# Editing a nanobody against a CheW-like protein

The target is a CheW-like domain-containing protein from Nitrospirota: MVEETVHLVTFLVGAEEYGLDINAITEVVRPLKITPLPKMPAFIEGVINLRGVIIPVVDLRNRFELHTVKNDPRVMRMVITRGAVPAEGTSPGLLGLVVDRVNEVIHVPKQAIDPAPEAATGRQAGFITGMGKVGDRLIILLGIGRILSRQERTALAEAGNA

The starting binder is a nanobody: EVQLVESGGGLVQAGGSLRLSCAASGRTSNVFAMGWFRQAPGKERTFVARIFFEADLSYYADSVKGRFTISRDNAKNTVYLQMNSLKPEDTAIYYCAAQGLRKSGKDYEYWGQGTQVTVSS

Predicted complex (target, then binder):
């Protein structure tokens, strides 16, 4: 019987390592110029133009309020994701995440993942879906559908429709 | 408008090595990831390996990890699959695929015609 695993791309935000399901990731690119736009919700740093596609960007360092992050543009990346925002109208449903460094792809057995306590309540750390211990490393699992709250997804959709 | 052409397939004895190439042409600036898939006779096409260009991040199916290596020549728009310690179960048509922004993250937008790899015992 095949053991169930999740396949995560891991990355650093500040001093901590996070993981996101590889199937939620469309591309990983070097940082592009972020253009701030009026009327965007405050949690959006701005938009990027990736081959003619306008993609809103969240800076996870700012979102997680991590002030100890060193800025090394040589290793910083933008992780382009699908599933955090709905695809509506002309919007492809993409969201860019600024991270400090992309590490690797790992395979983690589901039984090695502890559910986040707040996942049952959904209130204080809703973007975390679990915690995985891989050797000496603690990997904080993000849920693609939980990176933005329902209110934030609505606010972003309303700004895009303008 | 990306064209992919595989080469390097052939017949090889078990334990041997083979290197596949995938040359990309056309609007390759729209491609940030490429991968290899394979289809054994009577089976569905399955994932083999993927490389994200900007992150130099590679990902492999469990069945080939440690034996296969995906790599890229940035100057030539060419992706390679080095296959070592080949087994008869690696026998398949190997397809190169490229990912753009117009498809979901699970779907590849461009596909090559495939190259046959046959591993004899």
């Amino acid at each position: 019987m095949v053991e169930e695993t999740v396949h995560l791309v891991t990355f650093l935000v500040g001093a901590e390592e996070y993981g996101l399901d590889i199937n939620a990731i469309t591309e990983v690119v070097r940082p592009l110029k972020i253009t701030p736009l009026p009327k965007m919700p405050a949690f959006i740093e701005g938009v990027i133009n990736l081959r003619g596609v306008i993609i809103p960007v969240v800076d996870l360092r700012n979102r997680f309020e991590l002030h100890t992050v060193k800025n090394d543009p040589r290793v910083m990346r933008m992780v382009i994701t699908r599933g955090a925002v709905p695809a509506e109208g002309t919007s492809p449903g993409l969201l860019g995440l600024v991270v400090d460094r992309v590490n690797e792809v790992i395979h983690v057995p589901k039984q090695a993942i502890d559910p986040a306590p707040e996942a049952a309540t959904g209130r204080q750390a809703g973007f975390i879906t679990g915690m995985g211990k891989v050797g000496d490393r603690l990997i904080i699992l993000l849920g693609i559908g939980r990176i933005l709250s329902r209110q934030e997804r609505t606010a972003l959709a309303e700004a895009g429709n303008a | 408008e990306v064209q992919l052409v595989e080469s390097g397939g052939g017949l090889v004895q078990a334990g041997g090595s083979l290197r596949l190439s995938c040359a990309a042409s056309g609007r390759t600036s729209n491609v940030f990831a490429m991968g290899w898939f394979r289809q054994a006779p009577g089976k569905e096409r399955t994932f083999v390996a993927r490389i994200f260009f900007e992150a130099d991040l590679s990902y492999y199916a469990d069945s080939v990890k440690g034996r296969f290596t995906i790599s890229r020549d940035n100057a030539k728009n060419t992706v390679y699959l080095q296959m070592n310690s080949l087994k008869p179960e690696d026998t398949a048509i190997y397809y190169c695929a490229a990912q753009g922004l117009r498809k979901s993250g699970k779907d590849y937008e461009y596909w090559g015609q495939g190259t046959q790899v046959t591993v004899s015992s």

The starting nanobody sits on a largely β-strand surface. Its CDR1 and CDR3 loops meet target Glu27, Leu50 and Arg51, while CDR2 reaches from Val29 across to His7 and Val105. Residues are numbered sequentially along each chain, not by an antibody scheme.

All structures and binding outcomes here are computer predictions, not measurements. Each trial edits the incumbent, the best design so far.

## 1. CDR1 and CDR2

What happens with Ser29Pro, Phe32Ile and Phe52Leu?

The variant comes out behind the starting design in the prediction. In the incumbent, binder Phe32 lies against target Glu27, Val29, Leu50 and Arg51, Phe52 meets Ile25 and Glu27, and Ser29 grazes Arg51. The variant cannot be placed reliably. Smaller side chains may cover less surface than the rings, though proline could also distort CDR1.

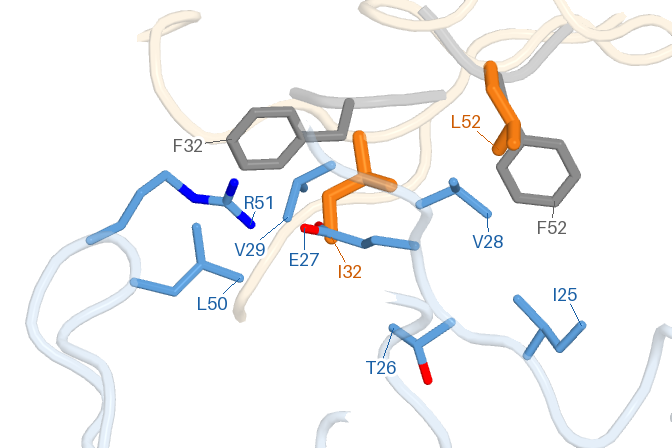
Phe32Ile and Phe52Leu are overlaid on the earlier pose near target Ile25, Glu27 and Arg51, with old side chains gray, new ones orange and target residues blue. Throughout, dashed lines are the polar contacts of just the one model drawn; the text goes by what most predictions agree on, which may be fewer bonds.

## 2. CDR2 and CDR3

How does Phe53Arg with Leu101Tyr fare?

The prediction puts it behind, with no dependable pose. Binder Phe53 has no consistent contact to lose, but Leu101 nestles among target Glu27, Leu50, Arg51 and Val53 and hydrogen-bonds to Arg82 through its backbone. Neither edit can be blamed individually.

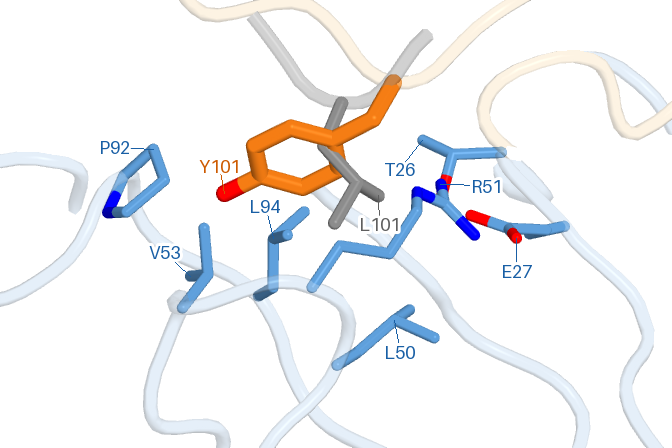
Leu101Tyr is shown near target Glu27, Leu50, Arg51 and Val53.

## 3. CDR1 and CDR3

What follows from Phe32Tyr and Gly105Ser?

This pair comes out behind, and its position on the target is uncertain. Tyrosine adds a hydroxyl to binder Phe32's ring, which could be costly if buried near target Val29 and Leu50. Gly105 only brushes target Arg82, but serine may restrict the loop's backbone.

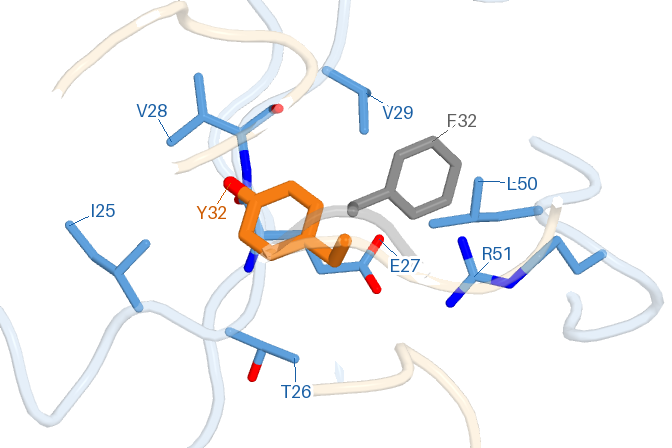
Phe32Tyr is overlaid on the earlier pose near target Glu27, Val29, Leu50 and Arg51.

## 4. CDR2 and CDR3

Where do Arg50Asn and Leu101Ile leave the design?

It falls behind in the prediction and lacks a trustworthy pose. Binder Arg50 hydrogen-bonds to the backbone of target Thr26, which the shorter asparagine may not reach. Isoleucine branches earlier than Leu101 and might fit differently against target Leu50 and Val53.

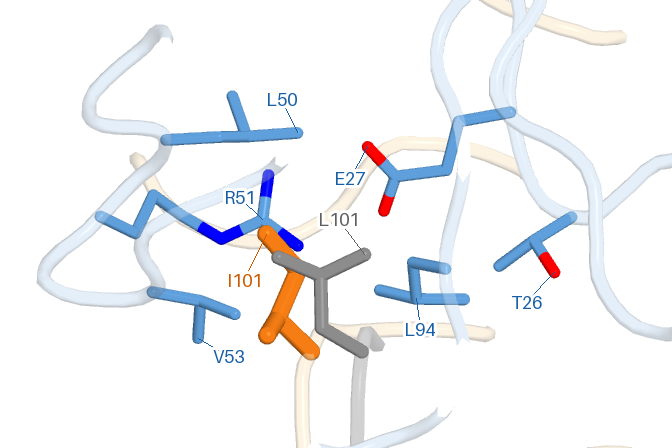
Leu101Ile is overlaid on the earlier pose near target Leu50, Arg51 and Val53.

## 5. CDR1 and CDR3

What is the effect of Ser29Ile, Gly100Tyr and Lys103Tyr?

The variant comes out behind, with no convincing placement. Binder Ser29 and Gly100 make only glancing contacts, and Lys103 bonds to target Arg82 through its backbone. A ring replacing Gly100 could crowd target Thr26, Glu27 and Arg51, though that edit is not tested alone.

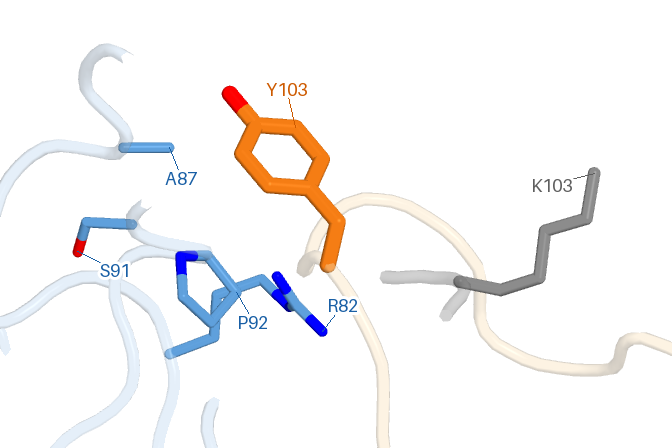
Lys103Tyr is overlaid on the earlier pose near target Arg82, Ala87 and Pro92.

## 6. CDR2 and CDR3

How do Arg50Asn, Ser104His and Gly105Ala compare?

They finish behind in the prediction, and the pose is unresolved. Binder Ser104 and Gly105 merely skim target Arg82. As in trial 4, asparagine may forfeit the bond to target Thr26, but other edits again accompany it.

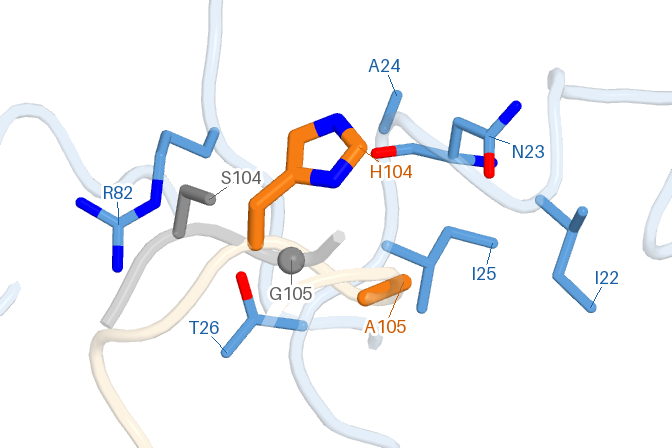
Ser104His and Gly105Ala are overlaid on the earlier pose near target Asn23, Thr26 and Arg82.

## 7. All three loops

What comes of Ser29Phe, Tyr59His and Leu101Tyr?

The variant comes out far ahead in the prediction and becomes the incumbent. Binder His59 keeps tyrosine's hydrogen bond to target His7 and its packing on Ile22 and Val105, but leaves His107. That residue gains a bond from binder Tyr60's backbone, while framework Asp62 gains one to target Thr5. The smaller ring may let this edge settle closer.

Elsewhere, Phe29 just grazes target Arg51, binder Asn30 loses its bond to it, and Tyr101 retains only Val53 of leucine's partners. The contacts do not fully explain so large a gain. Leu101Tyr also appears in trial 2, so its companions matter.

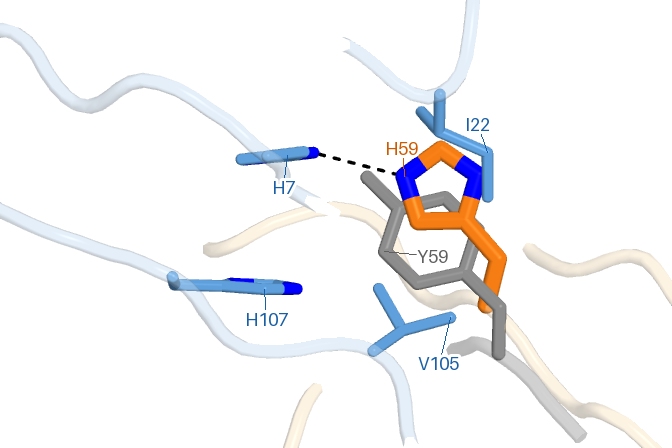
Tyr59His is shown with target His7, Ile22, Val105 and His107.

## 8. CDR1 and CDR2

How does the incumbent take Phe29Trp, Arg50Tyr and Ala55Thr?

The result lands far behind in the prediction, without a reliable pose. Binder Phe29 and Arg50 touch the target only lightly at this stage, while Ala55 rests on target Val28. Branched threonine or either bulky ring could disturb the fit.

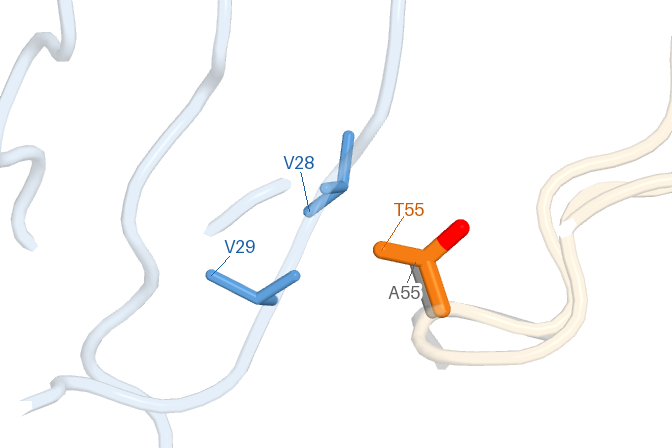
Ala55Thr is overlaid on the earlier pose near target Val28 and Val29.

## 9. CDR3

What do Lys103Pro and Asp107Ile do?

Together they come out far ahead and are carried forward. Neither old residue holds a steady contact in the incumbent. Now binder Pro103 packs against target Leu50, Arg51 and Val53, and Ile107 against Thr26 and Arg82. Binder Gln99 gains a hydrogen bond to target Glu27, Tyr101's backbone bonds to Arg51, and Arg102 meets Val53. Replacing two charges with nonpolar groups plausibly suits this partly hydrophobic patch, and proline may stiffen the loop.

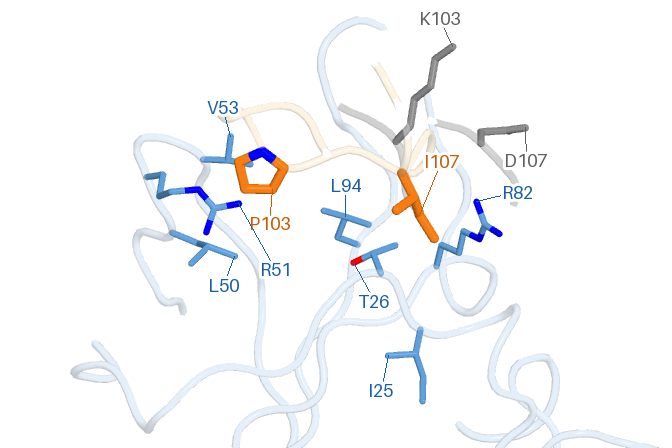
Lys103Pro and Asp107Ile are superimposed near target Thr26, Leu50, Val53 and Arg82.

## 10. CDR3

What changes with Tyr101Phe, Pro103Leu and Ile107Phe?

The prediction places the variant behind. Binder Phe101 preserves the contacts with target Arg51. Leu103 trades Arg51 for Leu94 and a backbone bond to Arg82, while Phe107 keeps Thr26 but loses Arg82. Binder Phe32 gains target Glu27 as Phe52 and Gln99 lose it, and Arg102 leaves Val53. The larger residues at 103 and 107 may reshape the loop unfavorably.

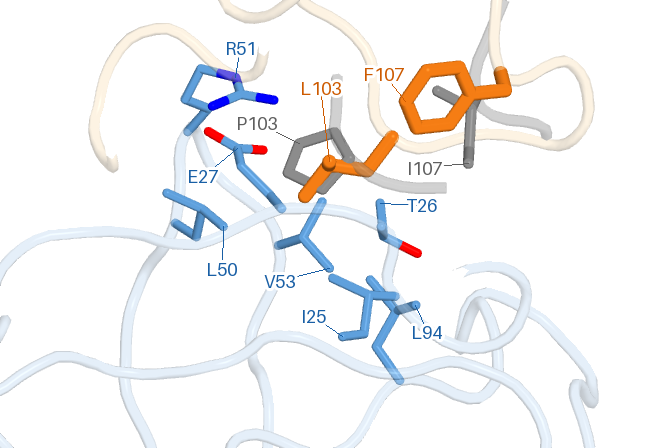
Pro103Leu and Ile107Phe are shown near target Thr26, Leu50, Val53 and Leu94.

## 11. CDR2 and CDR3

How do Leu57Val, Tyr101Gly and Ser104Leu perform?

They come out far behind in the prediction. Shorter than leucine, binder Val57 keeps target Glu104 and Val105 but loses Val9 and Val102. Gly101 retains the backbone bond to target Arg51 without the ring's packing, and binder Gln99, Pro103 and Ile107 each lose a contact. Leu104 now rests on target Pro92, apparently too little compensation.

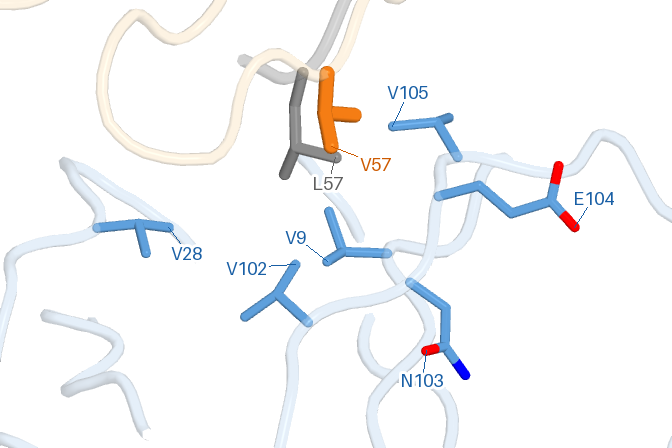
Leu57Val is shown with target Val9, Val102, Glu104 and Val105.

## 12. CDR3

What about Tyr101Glu with Pro103Leu?

This variant comes out behind. Binder Glu101 maintains the contacts with target Arg51, and Leu103 adds Leu94 to proline's partners. However, binder Gln99 loses target Glu27, Arg102 loses Val53, and Gly105 loses a backbone bond to Arg82. The first two losses echo trial 10, suggesting that proline organizes the loop, although both trials also replace Tyr101.

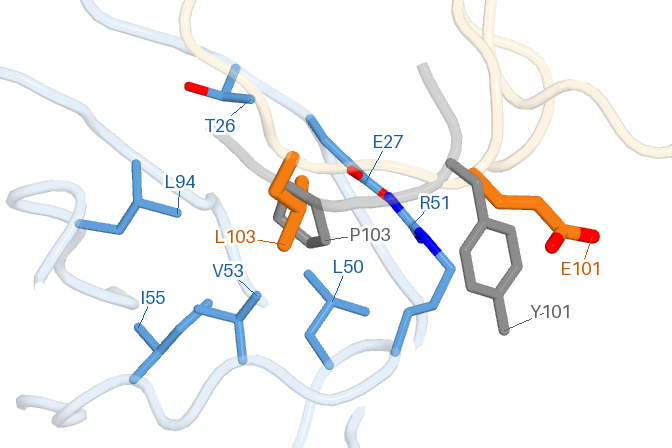
Pro103Leu and Tyr101Glu are shown near target Leu50, Arg51, Val53 and Leu94.

## 13. CDR2 and CDR3

What results from Phe53Arg, Ser58Pro and Gln99Glu?

The variant comes out ahead in the prediction and takes over as incumbent, in a shifted pose. Binder Glu99 gives up glutamine's bond to target Glu27 for a hydrogen bond to Thr26 and a salt bridge with Arg82, a plausible source of the gain. Where Phe53 had no steady partner, Arg53 bonds through its backbone to target Glu27 and packs on Arg51 despite their like charges. Pro58, like serine, hardly touches target Val105.

Binder Phe29 now engages target Arg51 and Phe32 meets Thr26, while Leu57 loses Val9 and Val102 and His59 loses Val105. Phe53Arg, also part of trial 2, is evidently tolerated in this setting.

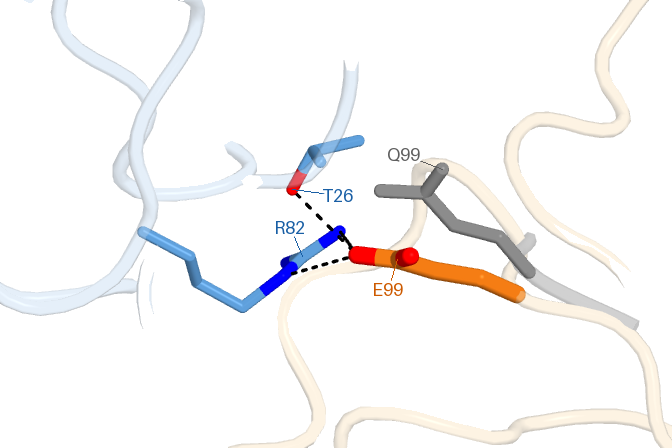
Gln99Glu is superimposed beside target Thr26 and Arg82.

## 14. CDR2 and CDR3

Where do Leu57Val and Tyr101Trp place?

The pair comes out far behind, with no credible pose. Binder Leu57 spans target Val28, Glu104 and Val105, and Tyr101 leans on Val53. Valine may again be too short, or tryptophan too bulky.

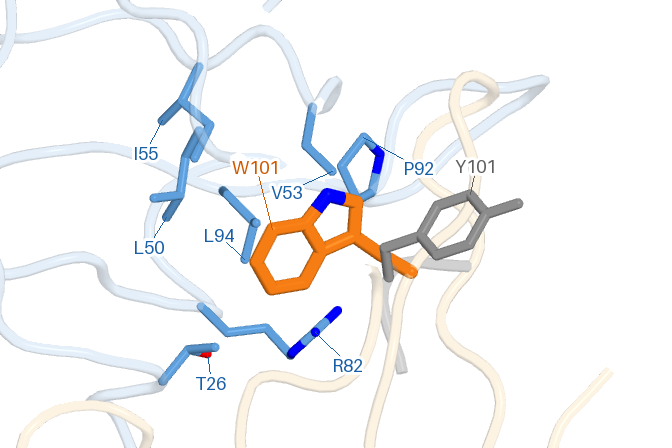
Tyr101Trp is overlaid on the earlier pose near target Leu50, Val53 and Leu94.

## 15. CDR1 and CDR2

What happens with Ala33Arg, Arg50Lys and Phe52Tyr?

The prediction leaves the variant far behind and cannot settle its position. Binder Arg50 bonds to the backbones of target Ile22 and Ile25, a bridge lysine may struggle to make. Phe52 covers both residues plus Thr26 and Glu27, perhaps leaving no room for a hydroxyl. Arginine could also crowd Thr26, which binder Ala33 only brushes.

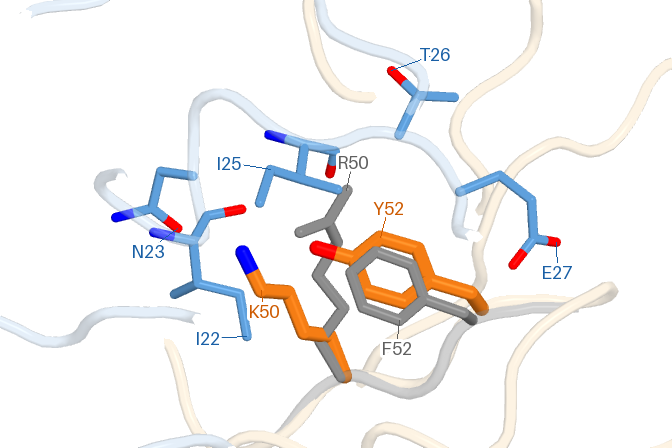
Phe52Tyr and Arg50Lys are overlaid on the earlier pose near target Ile22, Ile25, Thr26 and Glu27.

## What this target wants from a binder

The best design comes from trial 13: EVQLVESGGGLVQAGGSLRLSCAASGRTFNVFAMGWFRQAPGKERTFVARIFREADLPHYADSVKGRFTISRDNAKNTVYLQMNSLKPEDTAIYYCAAEGYRPSGKIYEYWGQGTQVTVSS

It carries Ser29Phe, Phe53Arg, Ser58Pro, Tyr59His, Gln99Glu, Leu101Tyr, Lys103Pro and Asp107Ile. It comes out far ahead of the start in the prediction, with a confidently modelled interface.

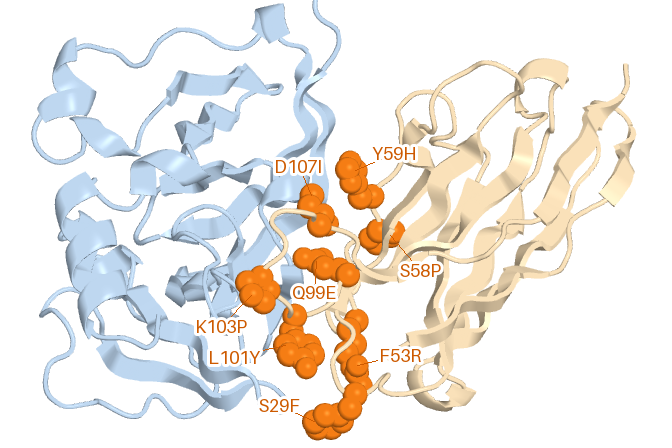
The final complex shows the target in pale blue, the binder in pale orange and side chains that differ from the start as orange spheres.

The predictions favor phenylalanine at binder positions 32 and 52, covering target Leu50 and Arg51 and the stretch around Ile25, with Arg50 bonding to the target backbone. Binder residues 53 to 55 hold target Glu27 through backbone bonds, and Leu57 supplies nonpolar reach to Val28 and Val105. Polar His59 and Asp62 suit the edge around target His7.

Acidic binder residues answer the target's arginines, Glu54 pairing with Arg51 and Glu99 with Arg82. In CDR3, the predictions also favor Tyr101 against target Val53 and the Pro103 and Ile107 pair, with Pro103 ending up beside target Ala87 and Thr90 to Pro92.

They disfavor variants that replace Phe32, Arg50 or Phe52, shorten Leu57, or exchange Pro103 for leucine. Because every trial combines edits, these preferences are inferences, and they may change with the surrounding sequence.